Engineer: A tryptophan sits on a strand of this target, the ribosomal silencing factor RsfS from an Armatimonadota bacterium, in the site facing our nanobody.

The target sequence is MTTEEKVSVVLQALDERKAQEIRVLDVSERTQLTDRLIICSGTSNIHIRAVVDRILEMMKERGIKGIRCEGYREARWVLIDFGDVVVHVFDPEERAYYRLEEFWTRAPRPAEASLPASQAG

The starting nanobody is QVQLQESGGGLVQAGGSLRLSCAASGSISRRSIVGWYRQAPGKLRELVAAIIFVVLPGYADSVKGRFTISRDNAKNTVYLQMNSLKAEDTAVYYCNARLRDGGKPREYWGQGTQVTVSS

Computed backbone of the complex, before any changes:
């Protein structure tokens, strides 16, 4: 299965389970660990688990096993690693805090990068 | 509360290698971003490398292929292996950990360790 076919299967699972705020990022030129990031939100821990379960089920039906799955039990931020495709399923508060799509898509030049927090007081 | 302590900095010739360590005083949640920043004189602090959720490393373009980040959860330690060092890598290197606990953001910084690359 090609990377694009894997993305298509994941997006279908996300749509079937009504995952929200879906973003697909091409990161092949930013890192050599993966080619596509898929980031989405669920509305509750039960919803997040249902989204993750559907992704895993549909990929398994096509012979694609997840390499790693992290955070499933707490279901506030779940990472599913398929190699060339990585999926992040967040609750909205964790997504707003970590901002992974900005982390991977732009140079790290935050406005306050010149002072460590422990030295600011 | 976690304290971070960097070590392994020093003076090295261009083309050489150093391994930085960041020891945490306690366990850092797997649901975290832990990594290294650096700040050269007269420049803004920049992200060098980070590990997301203990499994997904990422690198700034300027260090990709030369630096490797790793995390040893049993030792509560994060490492930065720096190979093929260049004069441009001269900076103070800071360890950082970001996580949420009980809905509250927690961000920790180390004190920094100096890396100086001579030509």
């Amino acid at each position: 299965m090609t990377t694009e076919e894997k993305v298509s299967v994941v997006l279908q699972a996300l749509d079937e389970r009504k995952a929200q705020e879906i973003r697909v990022l091409d990161v092949s030129e930013r890192t050599q660990l993966t080619d596509r990031l898929i980031i989405c939100s669920g509305t509750s821990n039960i919803h997040i688990r249902a989204v993750v379960d559907r992704i895993l089920e549909m990929m398994k039906e096509r012979g694609i096993k997840g390499i790693r799955c992290e955070g499933y039990r707490e279901a506030r931020w779940v990472l599913i690693d398929f190699g060339d495709v990585v999926v992040h399923v967040f609750d909205p508060e964790e997504r707003a805090y970590y901002r992974l799509e900005e982390f991977w898509t732009r140079a790290p030049r935050p406005a306050e990068a010149s002072l460590p927090a422990s030295q600011a007081g | 509360q976690v304290q971070l302590q960097e070590s392994g900095g020093g003076l090295v010739q261009a083309g050489g290698s150093l391994r930085l360590s960041c020891a945490a005083s306690g366990s850092i949640s797997r649901r975290s971003i832990v990594g290294w920043y650096r700040q050269a004189p007269g420049k803004l602090r920049e992200l060098v490398a980070a590990i997301i959720f203990v499994v997904l490393p990422g690198y700034a373009d300027s260090v990709k292929g030369r630096f490797t980040i790793s995390r040893d959860n049993a030792k509560n330690t994060v490492y930065l292996q720096m190979n093929s060092l260049k004069a441009e890598d001269t900076a103070v290197y800071y360890c950082n950990a970001r996580l949420r606990d009980g809905g509250k953001p927690r961000e920790y910084w180390g004190q920094g360790t100096q890396v100086t690359v001579s030509s």

Analyst: That tryptophan is W77, numbering each chain sequentially rather than by an antibody scheme. The nanobody's CDR2 lies against it and the target's L79, L100, F103 and W104, while CDR1 and CDR3 reach the target's E94, Y97 and Y98. Every structure and binding effect here is inferred by computation, and none is observed.

Engineer: What does S32T+F53L+P57L+R100K do to the nanobody?

Analyst: It is predicted to be neutral, so the starting design stays. The pose shifts, and position 53 in CDR2 loses its hold on the target's E70, G71, W77 and L79. Nearby, L57 trades the target's L33 for L100, F103 and W104, which may compensate. In CDR3, K100 keeps the arginine's salt bridge to the target's E94, while T32 in CDR1 makes no lasting contact.

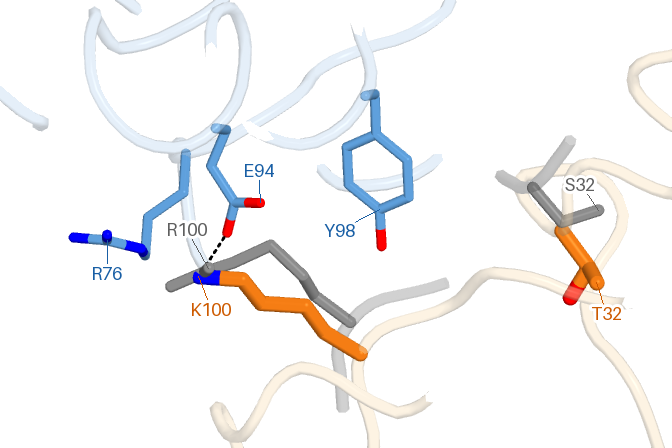
R100K and S32T near the target's R76, E94 and Y98, with the old binder laid onto the new pose, old side chains gray, new ones orange and target residues blue. Each close-up shows one of several predicted models, with close polar atoms joined by dashes; the text follows the consensus of the predictions, so the two can differ.

Engineer: How about R30K+R31W+F53L+R106L?

Analyst: That is a predicted loss, with no reliable placement on the target. In the starting design, CDR1's R30 and R31 form salt bridges with the target's E70 and E94, and F53 rests on W77. Disturbing these together may cost too much, but no single swap can be blamed.

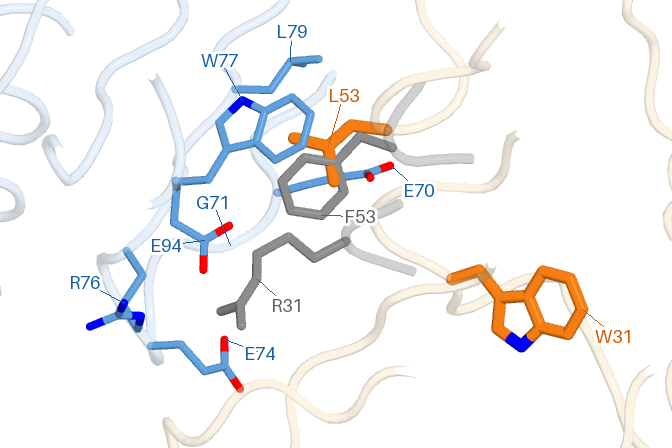
F53L and R31W, with target residues including E70, W77, L79 and E94.

Engineer: And R31F+G58F?

Analyst: The pair is predicted to be deleterious, and its binding mode is uncertain. Phenylalanine cannot reproduce R31's salt bridge. It also adds a ring in CDR2 where glycine only grazes the target's L33 and W104. Either lost charge or added bulk could be responsible.

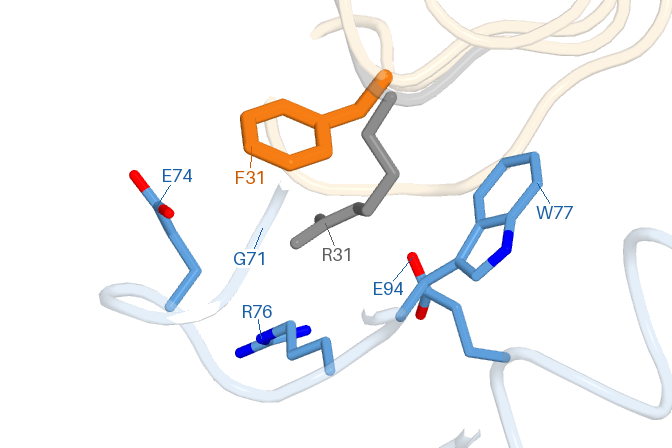
R31F with the target's G71, E74, R76, W77 and E94.

Engineer: What comes of R31Q+I33M+Y59Q+R98W?

Analyst: A predicted loss, without a dependable structure to explain it. The swaps remove the positive charges of the nanobody's R31 and R98 and reshape its I33, which lies against the target's Y98. Its Y59 and R98 have only marginal contacts beforehand.

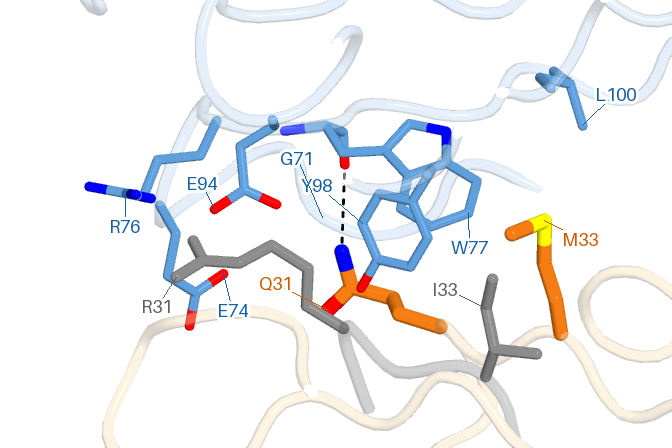
R31Q and I33M, with target residues including W77, E94, Y98 and L100.

Engineer: What about P57T+R106Q?

Analyst: This variant is predicted to be deleterious and finds no convincing pose. The nanobody's P57 meets the target's L33, and its R106 merely brushes the target's Y97. Such modest contacts do not explain the result.

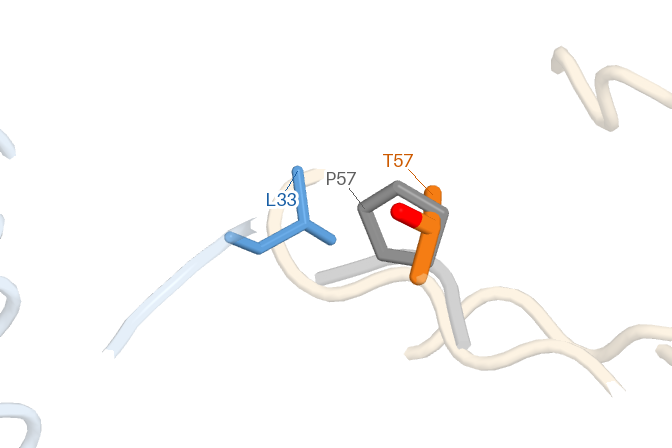
P57T beside the target's L33, with the variant laid onto the earlier design's pose.

Engineer: How does F53I+V55G+R100V+P105Y fare?

Analyst: It gives a predicted loss, and its placement is unresolved. CDR2 gives up the ring that lies on the target's W77 and the valine against R68, E70 and L79. CDR3 gives up its arginine partner for the target's E94 and puts a large ring where proline meets Y97. Their effects cannot be separated.

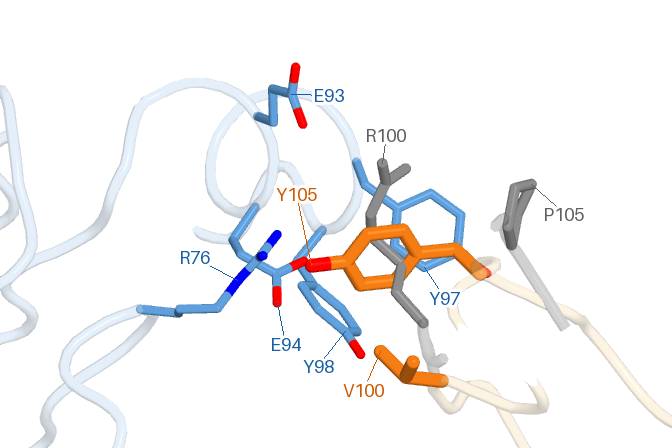
R100V and P105Y near the target's R76, E93, E94, Y97 and Y98, with the variant laid onto the earlier design's pose.

Engineer: What happens with V55Y+P105L?

Analyst: It is a predicted gain and becomes the best design so far. Where proline touches just Y97, the nanobody's L105 spreads over the target's helical E93, E94, Y97 and Y98. Y55 keeps valine's contacts with the target's R68 and L79, though not E70. The leucine's broader coverage may outweigh R31's lost bonds to the target's E94 and Y98, but neither swap is isolated.

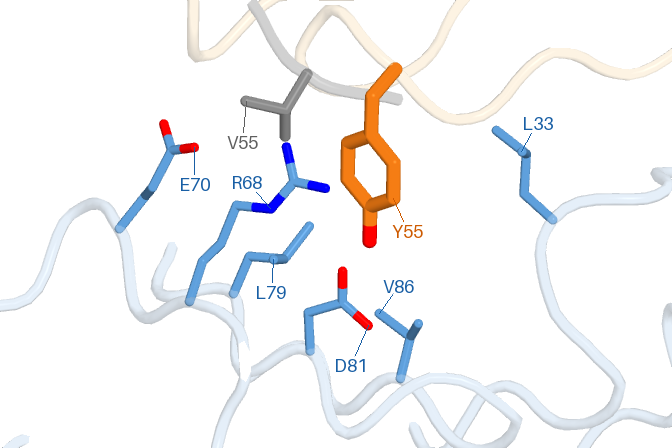
V55Y with the target's L33, R68, E70, L79, D81 and V86.

Engineer: From there, what does R31V+S32D+I52F+Y55R do?

Analyst: It brings a large predicted loss, with no trustworthy pose. The nanobody's R31 now pairs with the target's E74, which valine cannot do. Phenylalanine may crowd the space I52 fills among the target's W77, L100 and W104, and arginine at 55 could repel the target's R68. These remain suspicions.

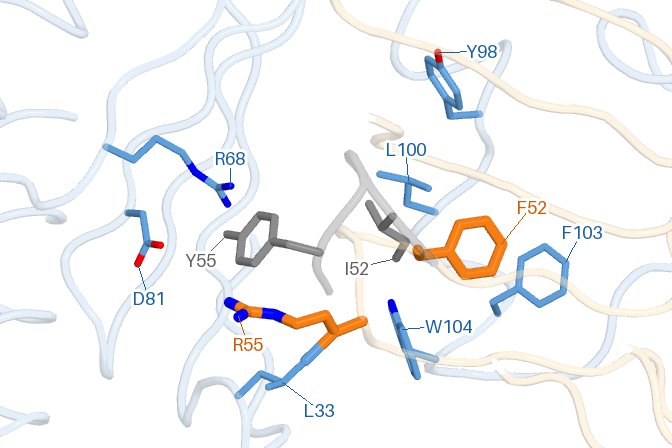
I52F and Y55R, with target residues including R68, L100, F103 and W104.

Engineer: And G58V alone?

Analyst: That swap is predicted to be strongly beneficial, making this the best design so far. Glycine only skims the target's R30 and W104, whereas valine settles against F103 and W104. Its CDR2 neighbours join in, I52 meeting F103 and L56 meeting W104. A compact hydrophobic side chain probably fills a gap beside those rings, outweighing lost hydrogen bonds to the target's E29 and T31.

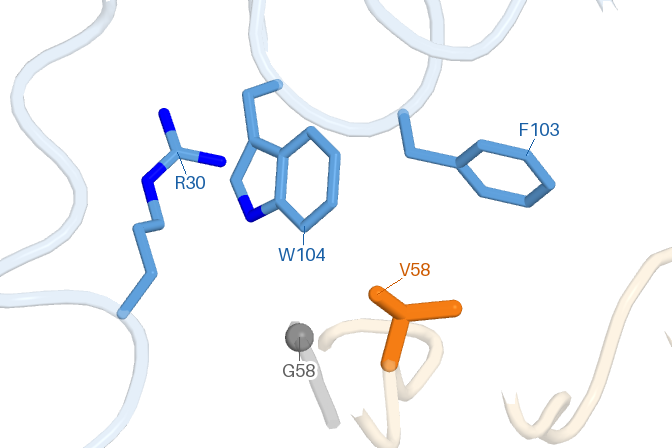
G58V with the target's R30, F103 and W104.

Engineer: What is the effect of Y55M+L56T?

Analyst: It is predicted to be neutral and is not kept. M55 gives up tyrosine's hydrogen bond, now made to the target's E70, and lies against L79, D81 and V86. The smaller T56 leaves the target's T31 and L37 and scarcely reaches W104. New contacts, including the nanobody's I33 with the target's L100, may offset this.

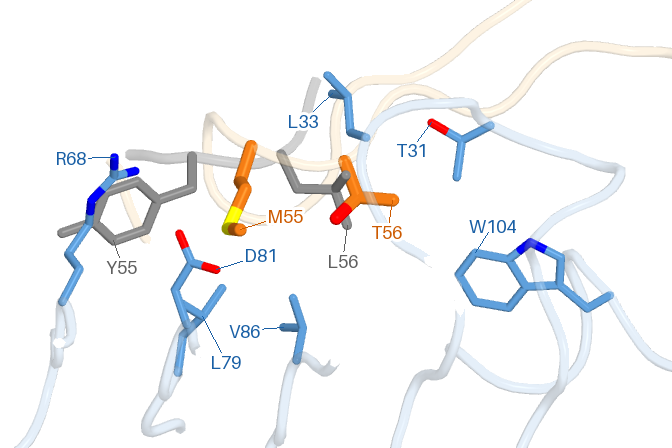
Y55M and L56T, with target residues including T31, R68, L79, V86 and W104.

Engineer: What about R98I in CDR3?

Analyst: The result is a large predicted loss, and the complex can no longer be placed reliably. The nanobody's R98 lies along the target's Y97 and hydrogen bonds to its backbone. Isoleucine is shorter and has no side-chain donor, so arginine's reach and polar tip probably matter here.

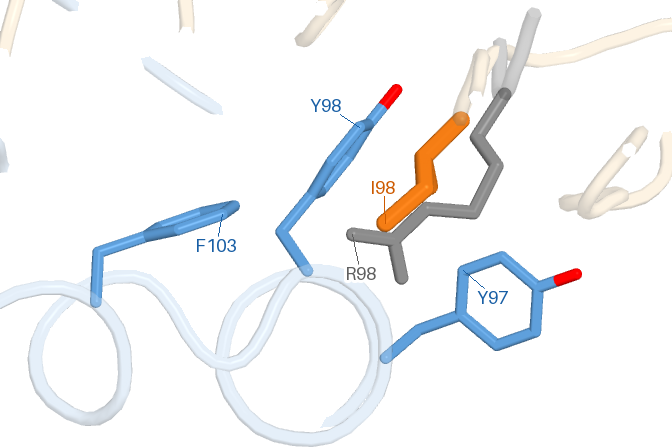
R98I with the target's Y97, Y98 and F103.

Engineer: How does R31N+L105P compare?

Analyst: It is predicted to be strongly deleterious. N31 exchanges the salt bridge to the target's E74 for contact with W77 and a backbone hydrogen bond to Y98. Proline at 105 keeps Y97 but uncovers the target's E93, E94 and Y98. The nanobody's Y55 also moves from the target's E70 to D81.

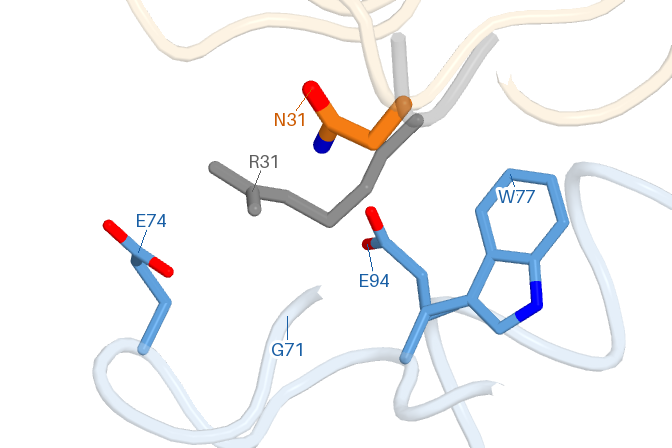
R31N with the target's G71, E74, W77 and E94.

Engineer: And R31N by itself?

Analyst: Alone it is predicted to be neutral, so the best design so far stands. Asparagine again leaves the target's G71 and E74 for W77, suggesting that the salt bridge is dispensable. This points to L105P as the cause of the previous predicted loss, presumably through poorer coverage of the helix.

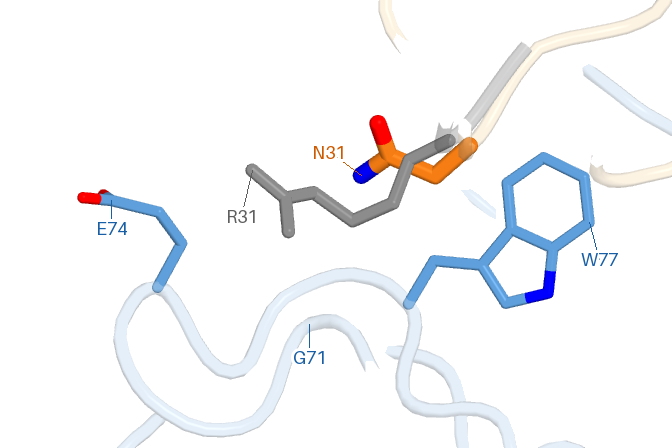
R31N with the target's G71, E74 and W77.

Engineer: What does R31E+F53Y+Y55V+L105P give?

Analyst: A large predicted loss, with a shifted pose. E31 brings a negative charge near the target's E94, V55 loses the hydrogen bond to E70, and proline again retreats to Y97. The nanobody's R98 and R100 lose their bonds to the target's Y97 and E93. Y53 does add hydrogen bonds to the target's backbone at E70, G71 and W77, but these apparently cannot compensate.

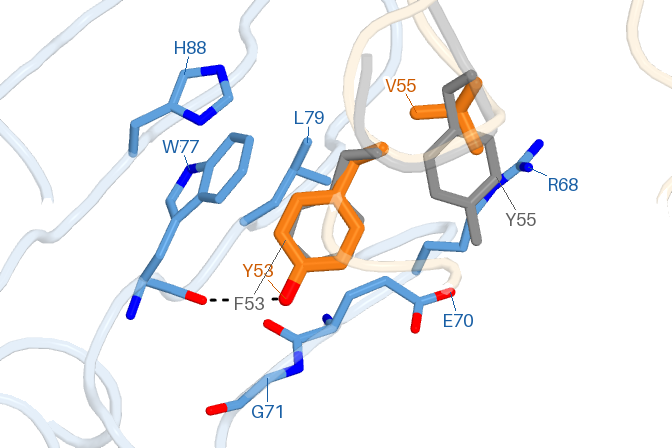
F53Y and Y55V with the target's R68, E70, G71, W77, L79 and H88.

Engineer: What about R31N+F53Y+P57T+L99M?

Analyst: This combination is predicted to be beneficial and becomes the best design so far. Y53 keeps the ring's contacts with the target's E70, W77 and L79 and adds hydrogen bonds to the backbone of E70 and W77. N31 moves onto W77, T57 keeps proline's contact with the target's L33, and M99 in CDR3 stays peripheral. The new hydroxyl is a plausible explanation, though F53Y is not isolated.

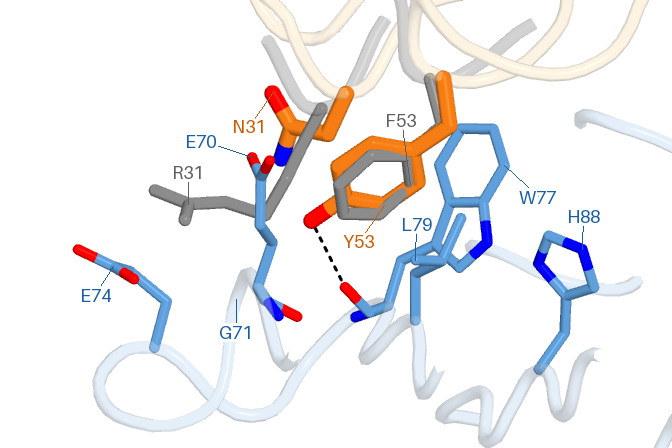
F53Y and R31N, with target residues including E70, E74, W77 and L79.

Engineer: Building on that, how does S32P+L56W do?

Analyst: It produces a large predicted loss. W56 keeps the target's L33 but abandons L37 and W104 for T34, L79 and V86, perhaps because it is too bulky for leucine's place. P32 makes no lasting contact and may distort CDR1, where R30 loses the target's E70 and N31 loses W77. Y53's hydrogen bond to E70 goes too. Either swap could be responsible.

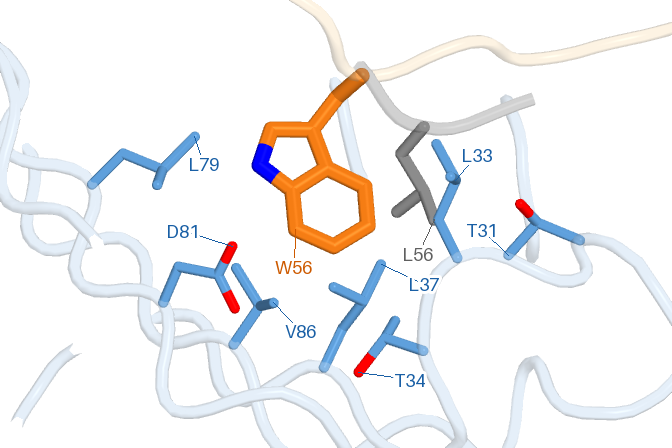
L56W, with target residues including L33, T34, L37, L79 and V86.

Engineer: What is the outcome of Y55H+E107Q?

Analyst: No real change is predicted, and the swaps are not carried forward. H55 stays on the target's R68, trades L79 for V86, and hydrogen bonds to D81 instead of E70, apparently an even exchange. The nanobody's Q107 still bonds to the target's Y97 through a backbone hydrogen bond, which seems not to need the charge.

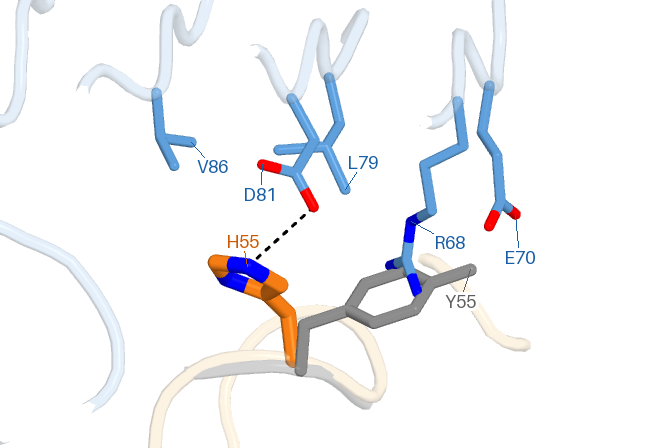
Y55H with the target's R68, E70, L79, D81 and V86.

Engineer: And I33Y+T57Y?

Analyst: The pair is predicted to be strongly deleterious, leaving no credible pose. The nanobody's I33 sits among the target's W77, Y98 and F103, where tyrosine may not fit. The other new ring could crowd the target's L33, so the cause stays open.

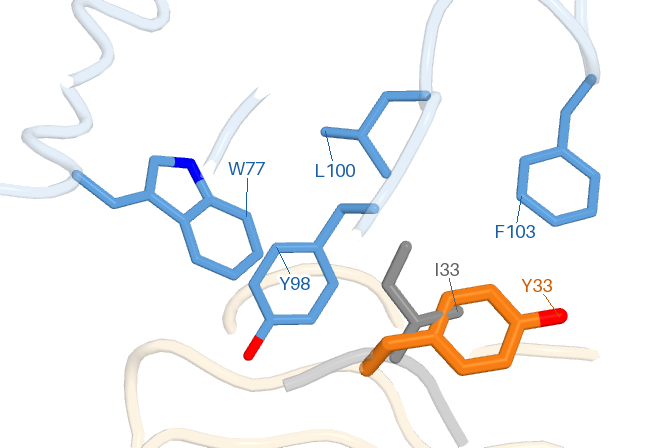
I33Y with the target's W77, Y98, L100 and F103.

Engineer: Which design comes out best overall?

Analyst: The one carrying R31N+F53Y+V55Y+P57T+G58V+L99M+P105L, a large predicted gain over the start, with a confidently modelled interface.

Its sequence is QVQLQESGGGLVQAGGSLRLSCAASGSISRNSIVGWYRQAPGKLRELVAAIIYVYLTVYADSVKGRFTISRDNAKNTVYLQMNSLKAEDTAVYYCNARMRDGGKLREYWGQGTQVTVSS

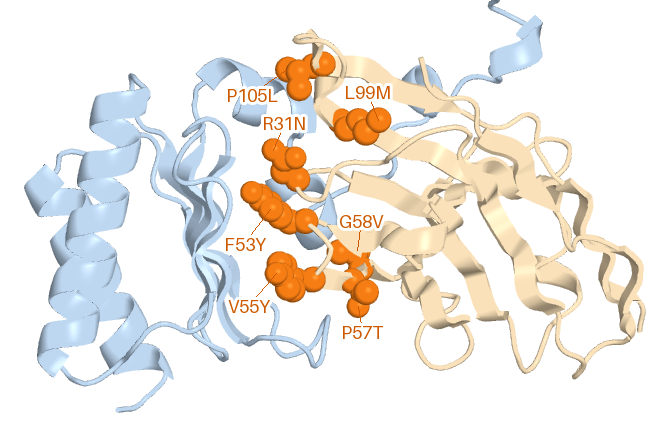
The whole final complex, with the target pale blue, the binder pale orange and side chains that differ from the start as orange spheres.

Engineer: So what does this target want from a binder?

Analyst: The predictions favor compact hydrophobic side chains against its aromatic patch: the nanobody's I33, I52, L56 and especially V58, around the target's W77, Y98, F103 and W104. Along the target's strands, they favor an aromatic ring at nanobody position 53, probably tyrosine for its hydrogen bonds to the backbone. Position 55 is more tolerant, with methionine and histidine each appearing in a neutral variant, and position 31 accepts asparagine in place of arginine.

On the helix carrying the target's Y97, they favor the nanobody's R98 for its hydrogen bond and L105 for coverage, while its R30 and R100 pair with target glutamates. The clearest things to avoid are isoleucine at 98 and proline at 105. Large rings at 33, 52, 56, 57 or 58, proline at 32 and a negative charge at 31 also accompany predicted losses, though only alongside other swaps.